# Tuning a nanobody against a KaiB domain-containing protein

How does a binder hold a surface where nonpolar side chains, charges and backbone groups lie side by side? This site, on a KaiB domain-containing protein from Bacteroidota, posed that problem across a strand, a helix and nearby loops. Burying its hydrophobic parts can pay, but polar groups buried with them need partners.

Target: MEPLLDPADGPEEAAGPEYLLHLYITGATNNSTRAVRNIKEICEEHLKGRYELLIVDVYQQPELAQEKDLIGVPTLIKLRPGLVRRMVGDFSDRERVLKALGVIPPATVIGNE

Starting nanobody: DVQLVESGGGLVQAGGSLRVSCAASGRTSSIQVMGWFRQAPGKEREFVAAITWIGGDTYYADSVKGRFTISRDSAKNTVYLQMNSLKPEDTAVYYCAAGHLLYITRISEADVYDYWGQGTQVTVSS

Predicted complex (target, then binder):
Amino acid sequence: MEPLLDPADGPEEAAGPEYLLHLYITGATNNSTRAVRNIKEICEEHLKGRYELLIVDVYQQPELAQEKDLIGVPTLIKLRPGLVRRMVGDFSDRERVLKALGVIPPATVIGNE
Amino acid sequence: DVQLVESGGGLVQAGGSLRVSCAASGRTSSIQVMGWFRQAPGKEREFVAAITWIGGDTYYADSVKGRFTISRDSAKNTVYLQMNSLKPEDTAVYYCAAGHLLYITRISEADVYDYWGQGTQVTVSS
Repeated sequence: MEPLLDPADGPEEAAGPEYLLHLYITGATNNSTRAVRNIKEICEEHLKGRYELLIVDVYQQPELAQEKDLIGVPTLIKLRPGLVRRMVGDFSDRERVLKALGVIPPATVIGNE
Repeated sequence: DVQLVESGGGLVQAGGSLRVSCAASGRTSSIQVMGWFRQAPGKEREFVAAITWIGGDTYYADSVKGRFTISRDSAKNTVYLQMNSLKPEDTAVYYCAAGHLLYITRISEADVYDYWGQGTQVTVSS
């Protein structure tokens, strides 16, 4: 019996992209259009070559939205890396989005002792 | 369901221009992306160009950048591919494709498109 399993053939590749992002919108409204533009700009500026972005129109594919427990739209969901994170809005605050995506560190919580 | 019908293919001299069209019918409100693929004899189908419904962003294969322009008329649910400076290597059957999900970073992959037309032949003579 062979005691060790070989690593995957060739260079180790992550299963899919490092960042997996889903953006849920409601049609071609101004809010939805801003959200799409803002997320694409952020991803191309900070995550180029490292992300996958799926855009789902909830009005056209309501079955895809049912399983996501959406509390509002537009909603961005980061599925990878790390913990699943969800954000609602048009994503005009770039620093807030970058923090939620884990591209820059979140603000430190100041505790009382 | 969505039906896609291509038109405008034909024979053209090298260096010439041709415009192909793709008309979508049926449940077209679900379309989020439309694009063009092409297949030459003995070769695999390859991505040419795509346009998104929201945002109107365009994407091109490197081999056609600067020569081909994709555009759309959303009122008619029609997408156009203007092909300029045509080369014999552009000879292929051109297929229109449409998807109801928009995979921004996979837009050049055939398997993310749900609907396909029958194709229109473009032949570029030397």

All structures and outcomes were computed, with binding judged by how a structure prediction model rated each variant's interface. Numbering is sequential along each chain, without an antibody scheme.

At the start, CDR3 lay along the target's strand, with binder L102 and I104 making backbone hydrogen bonds to target I55 and L53. In CDR2, binder D57 formed a salt bridge with target K40. Each variant was built on and compared with the working design, the best so far.

## Q32L/L102I

The model suggested that Q32L/L102I left affinity far higher than before. In CDR1, Q32 had only grazed target D57 and Q60, whereas leucine rested against that aspartate. I102 kept the backbone bond and packing with target I55. Isoleucine's β-branching suits strands, but either mutation could have driven the gain. Both were kept.

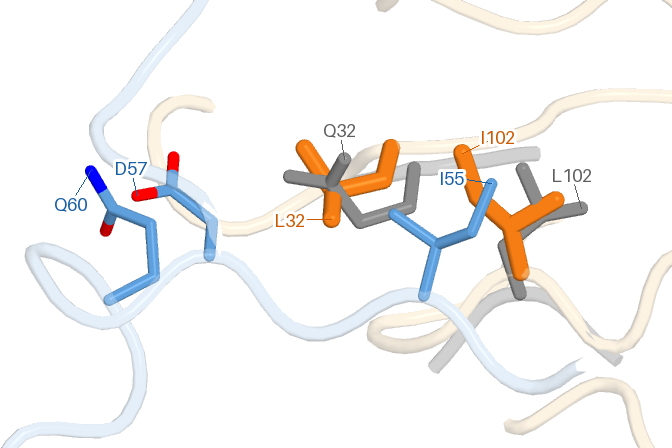
L102I and Q32L near target I55, D57 and Q60, with old side chains gray, new ones orange and target residues blue. Here and below, any dashes link polar atoms that lie close in one sampled model; the text counts only contacts that most of the models share.

## T52Q

Scoring placed T52Q above the working design in predicted binding. This CDR2 threonine had no stable target contact, while the longer glutamine hydrogen-bonded to target K40, a plausible source of the gain. Q52 was carried forward.

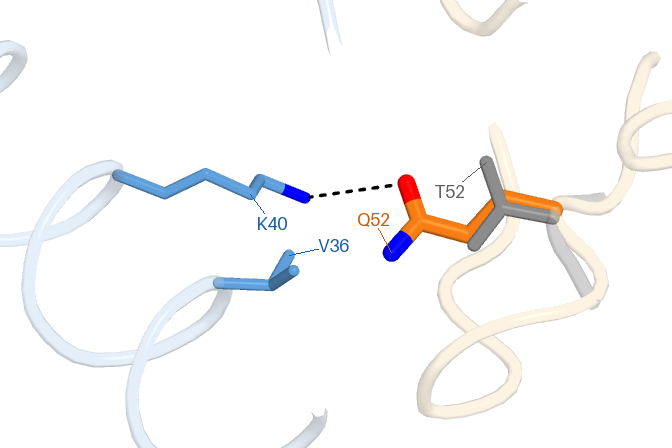
T52Q near target V36 and K40.

## Q52T/Y103P

The Q52T/Y103P variant's predicted grip was far looser, and the model could not place it reliably. Q52 had bonded to target K40, and CDR3's Y103 had leaned on target L54. Since T52 had been tolerated earlier, proline probably did most of the damage by distorting the paired strand.

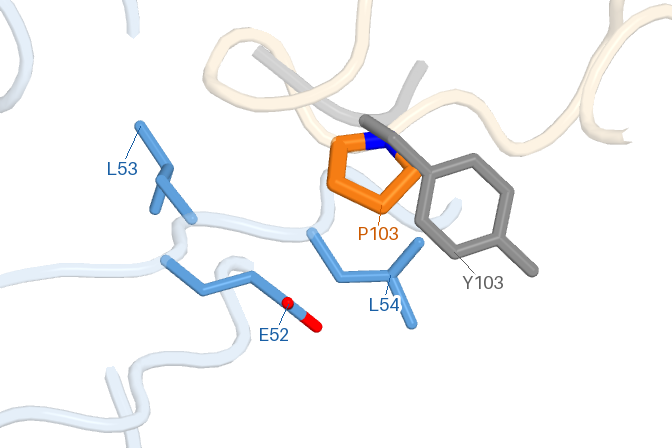
Y103P near target E52, L53 and L54.

## L32G/I102L

The computed effect of L32G/I102L on binding was a large reduction, with no dependable pose. Glycine removed the side chain touching target D57, and leucine undid the β-branching opposite target I55. Their contributions could not be separated.

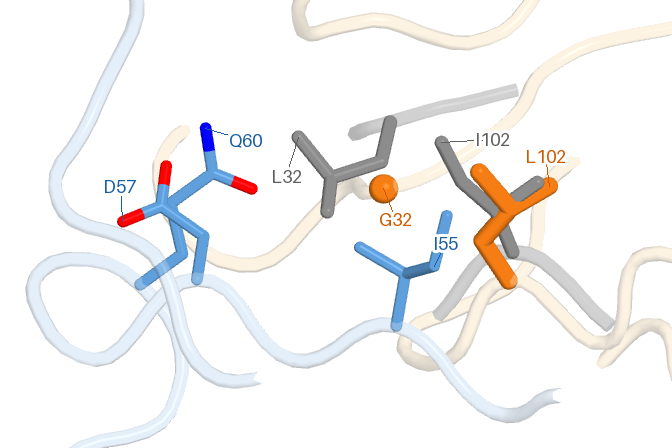
I102L and L32G near target I55, D57 and Q60.

## G55P/I104T/T105S

In the model, G55P/I104T/T105S performed far worse than the working design, and its placement was uncertain. CDR2's G55 had brushed target T33, I104 had contacted target K40, L53 and I55, and T105 had met target Y51 and E52. Lost nonpolar surface in CDR3 or a proline-constrained CDR2 could have been responsible.

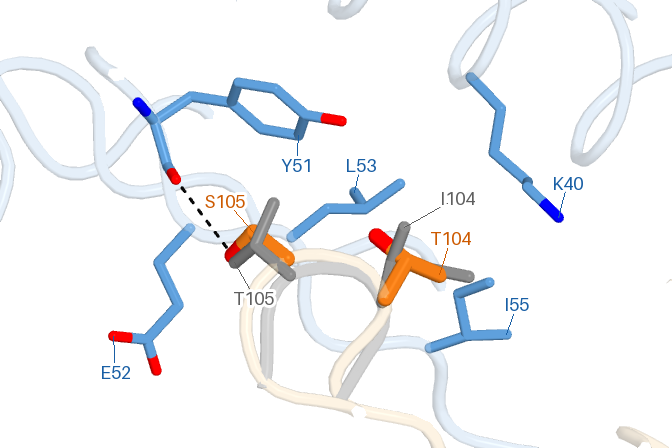
I104T and T105S near target K40, Y51, E52, L53 and I55.

## S29F/I54L/I104V

The model put affinity far lower with S29F/I54L/I104V. CDR1 position 29 kept its backbone bond to target Q60. CDR2 position 54 retained target A28 but traded I25 and V36 for S32, and the shorter V104 no longer reached target K40. Poorer hydrophobic fit was a possible cause, though no mutation was isolated.

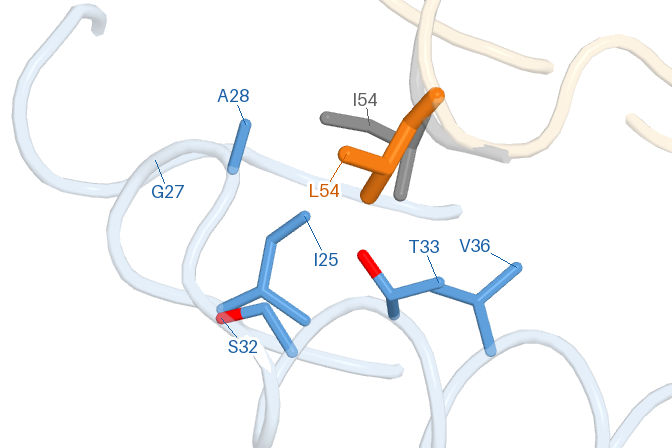
I54L near target I25, A28, S32 and V36.

## S30T/H100F

S30T/H100F ranked below the working design in predicted binding. CDR1 position 30 still only skimmed target Q60, while phenylalanine in CDR3 pressed against target Q61, which histidine had hardly reached. The extra contact did not explain the decline.

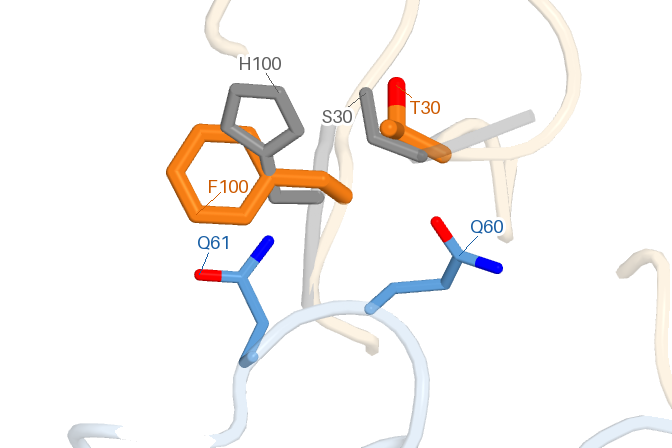
H100F and S30T near target Q60 and Q61.

## I104Y/T105N

The modelled hold of I104Y/T105N was much weaker, without a trustworthy pose. Tyrosine may have been too bulky for I104's place among target K40, L53 and I55, or asparagine a poor substitute for threonine beside target Y51 and E52.

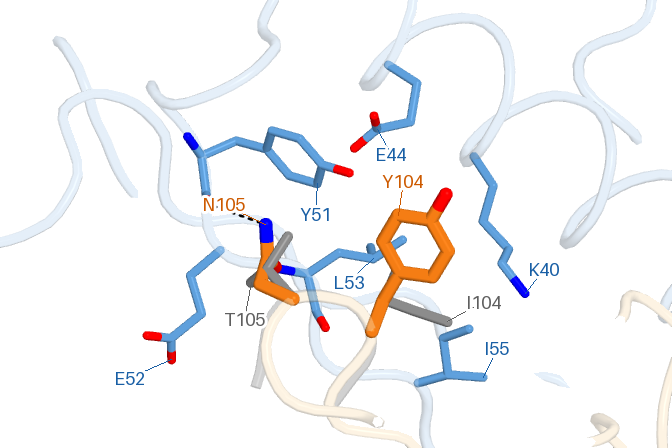
I104Y and T105N near target K40, Y51, E52, L53 and I55.

## I102V

The predicted effect of I102V was a large loss of binding. Valine retained the backbone bond and packing with target I55, so the contacts offered little explanation. It is also β-branched but one carbon smaller, suggesting that volume mattered alongside strand preference.

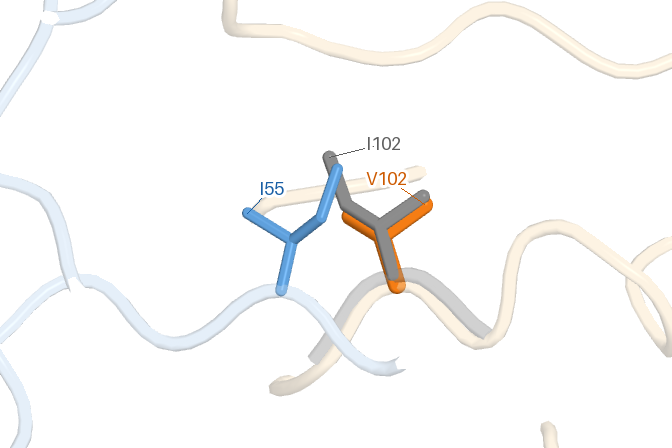
I102V beside target I55.

## Y103R

Y103R fared worse than the working design in the prediction. Arginine kept tyrosine's contact with target L54 and added a salt bridge to target E52, but binder T105 lost its contact with that glutamate. An exposed ion pair may not have compensated for removing the ring. The working design remained Q32L/T52Q/L102I.

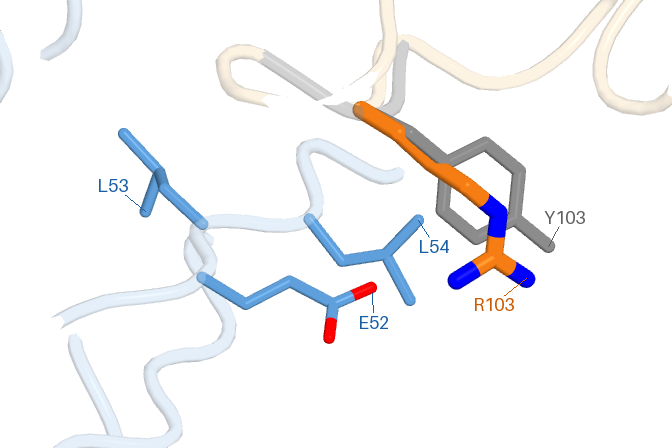
Y103R near target E52, L53 and L54.

## G55I/Y103H/I104L

The model suggested higher affinity for G55I/Y103H/I104L. Where glycine had just grazed target T33, isoleucine lay against T33, V36 and R37 on the helix. H103 still met target L54. L104 kept its backbone bond to target L53 and its packing with K40 and L53, but lost target I55.

Elsewhere, binder T105 gained a hydrogen bond to target L53's backbone, while binder Q52 and Y59 lost theirs to K40. Covering the helix was an attractive explanation, but was not tested alone. All three mutations were kept.

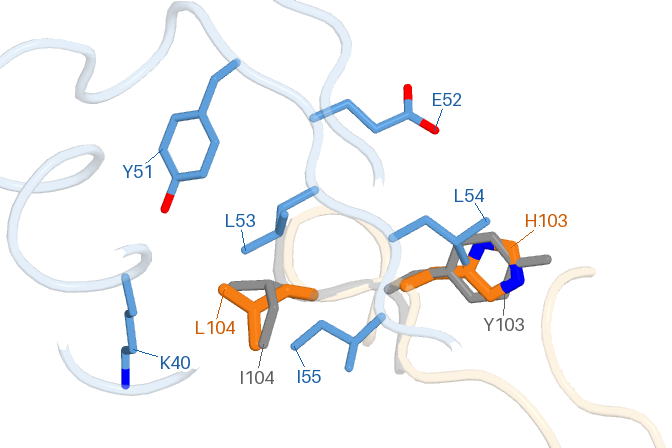
I104L and Y103H near target K40, L53, L54 and I55.

## I54M/I102Y

Scoring put I54M/I102Y far below the new working design in predicted binding. Methionine kept target I25 but swapped helical T33 and V36 for loop residues G27 and A28, and binder I55 lost target R37. Y102 preserved the contacts with target I55. Either mutation might have loosened CDR2's seat on the helix.

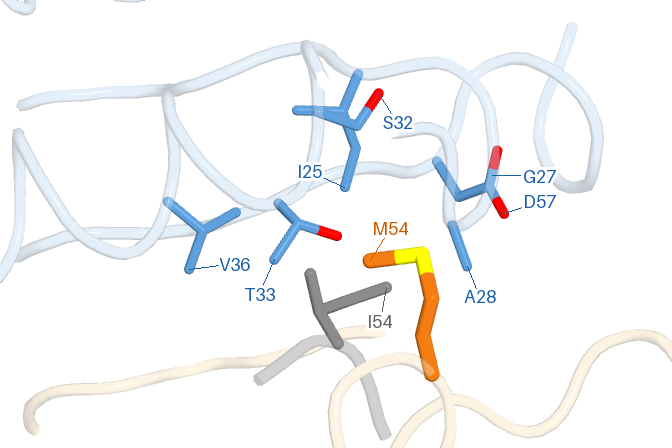
I54M near target I25, G27, A28, T33 and V36.

## H103R

The H103R variant's computed grip was looser. Arginine still touched target L54, but binder T105 lost its bond to target L53's backbone. Arginine had now twice cost T105 a contact, hinting that a ring at 103 better supported this stretch.

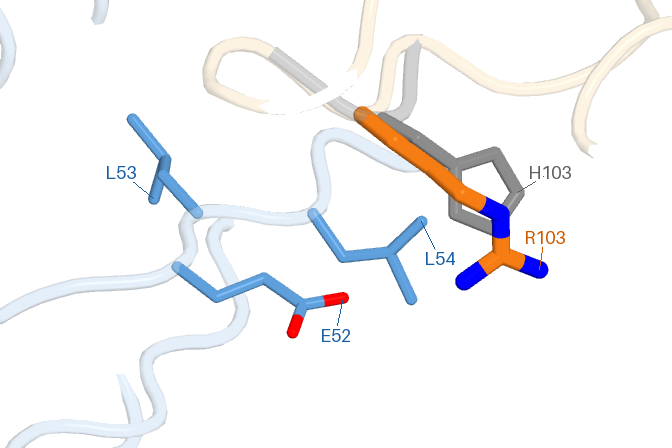
H103R near target E52, L53 and L54.

## I102F

I102F sharply reduced predicted binding. Phenylalanine maintained the backbone bond and packing with target I55, but binder I54 lost target V36. The larger ring may have nudged CDR2 out of position.

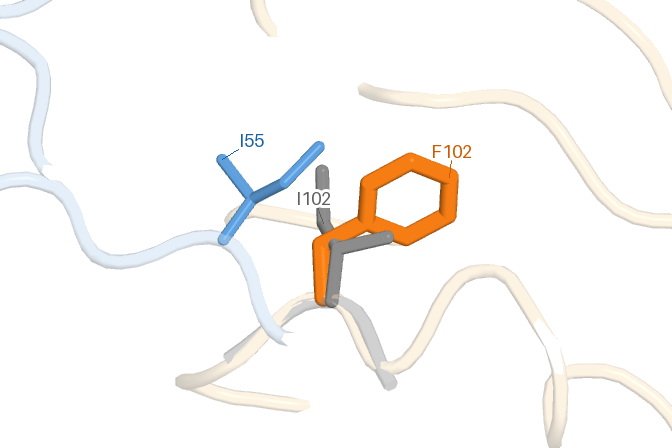
I102F beside target I55.

## H100K

In the model, H100K performed better than the working design. Lysine, like histidine, made only glancing contact with target Q61, so the contacts did not account for the gain. K100 was carried forward.

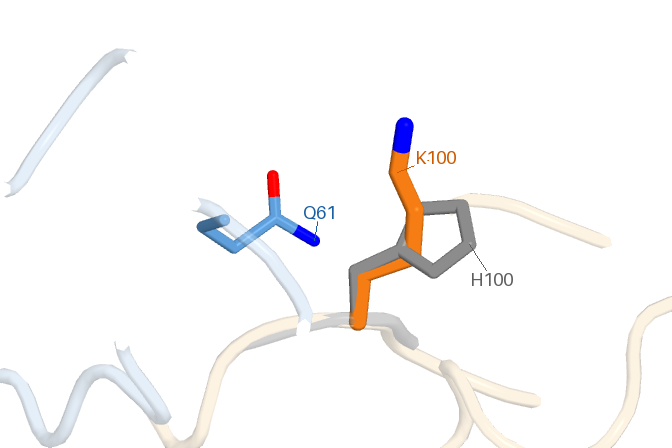
H100K near target Q61.

## I102P

The model indicated far lower affinity for I102P and found no reliable pose. Isoleucine had paired with target I55 through its backbone. Proline lacks an amide hydrogen and restricts the chain, which probably disrupted that pairing.

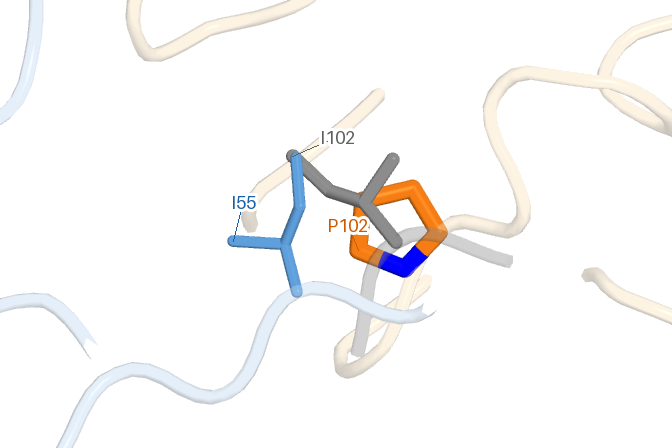
I102P beside target I55.

## D57Y

D57Y landed far below the working design in predicted binding. Tyrosine lay against target K40 but could not reproduce aspartate's salt bridge. Binder L101 gained target L64, while binder S29 lost its bond to target Q60 and binder I54 lost target A28. Removing the charge pair seemed to unsettle the wider interface.

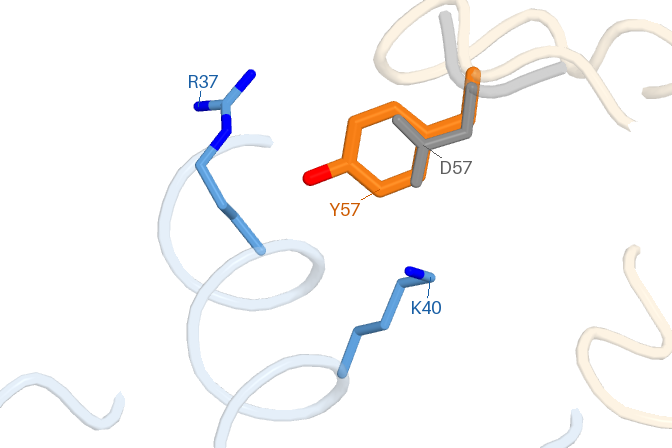
D57Y near target R37 and K40.

## The final design

The best design was Q32L/T52Q/G55I/H100K/L102I/Y103H/I104L, with a confidently modelled interface and far better predicted binding than the start.

Final nanobody: DVQLVESGGGLVQAGGSLRVSCAASGRTSSILVMGWFRQAPGKEREFVAAIQWIIGDTYYADSVKGRFTISRDSAKNTVYLQMNSLKPEDTAVYYCAAGKLIHLTRISEADVYDYWGQGTQVTVSS

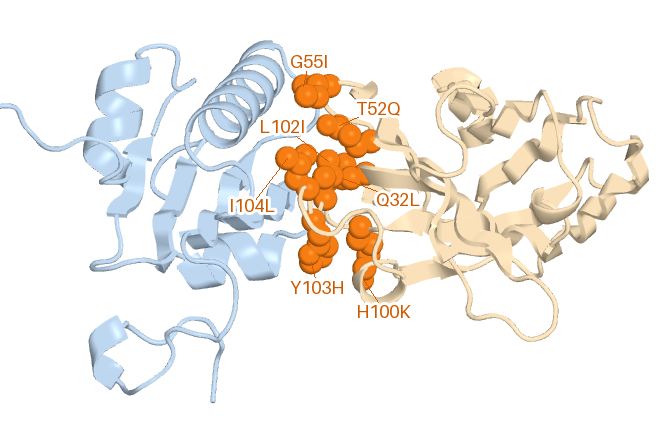
The final complex, with the target pale blue, the binder pale orange and side chains changed from the start shown as orange spheres.

## What this target wants

The predictions favored a CDR3 paired with the target's strand through the backbones of binder 102 and 104. Position 102 preferred isoleucine to smaller valine, aromatic phenylalanine or proline. The best designs had isoleucine or leucine at 104, a ring at 103 against target L54, and T105 beside target Y51 and E52. Binder L101 covered target L54, V56 and Q61, and R106 paired with target E52.

In CDR2, the favored arrangement set isoleucines at 54 and 55 against the helix and its neighbors, with binder D57 supplying a negative charge for target K40. In CDR1, L32 met target D57 and S29 bonded to target Q60. Q52 and K100 each helped in the model, although Q52's hydrogen bond did not persist and K100's benefit was unexplained.

The predictions argued against proline in the paired strand, arginine at 103, resizing 102 and giving up the K40 salt bridge. An added contact did not by itself make a design better, particularly when neighboring residues lost theirs.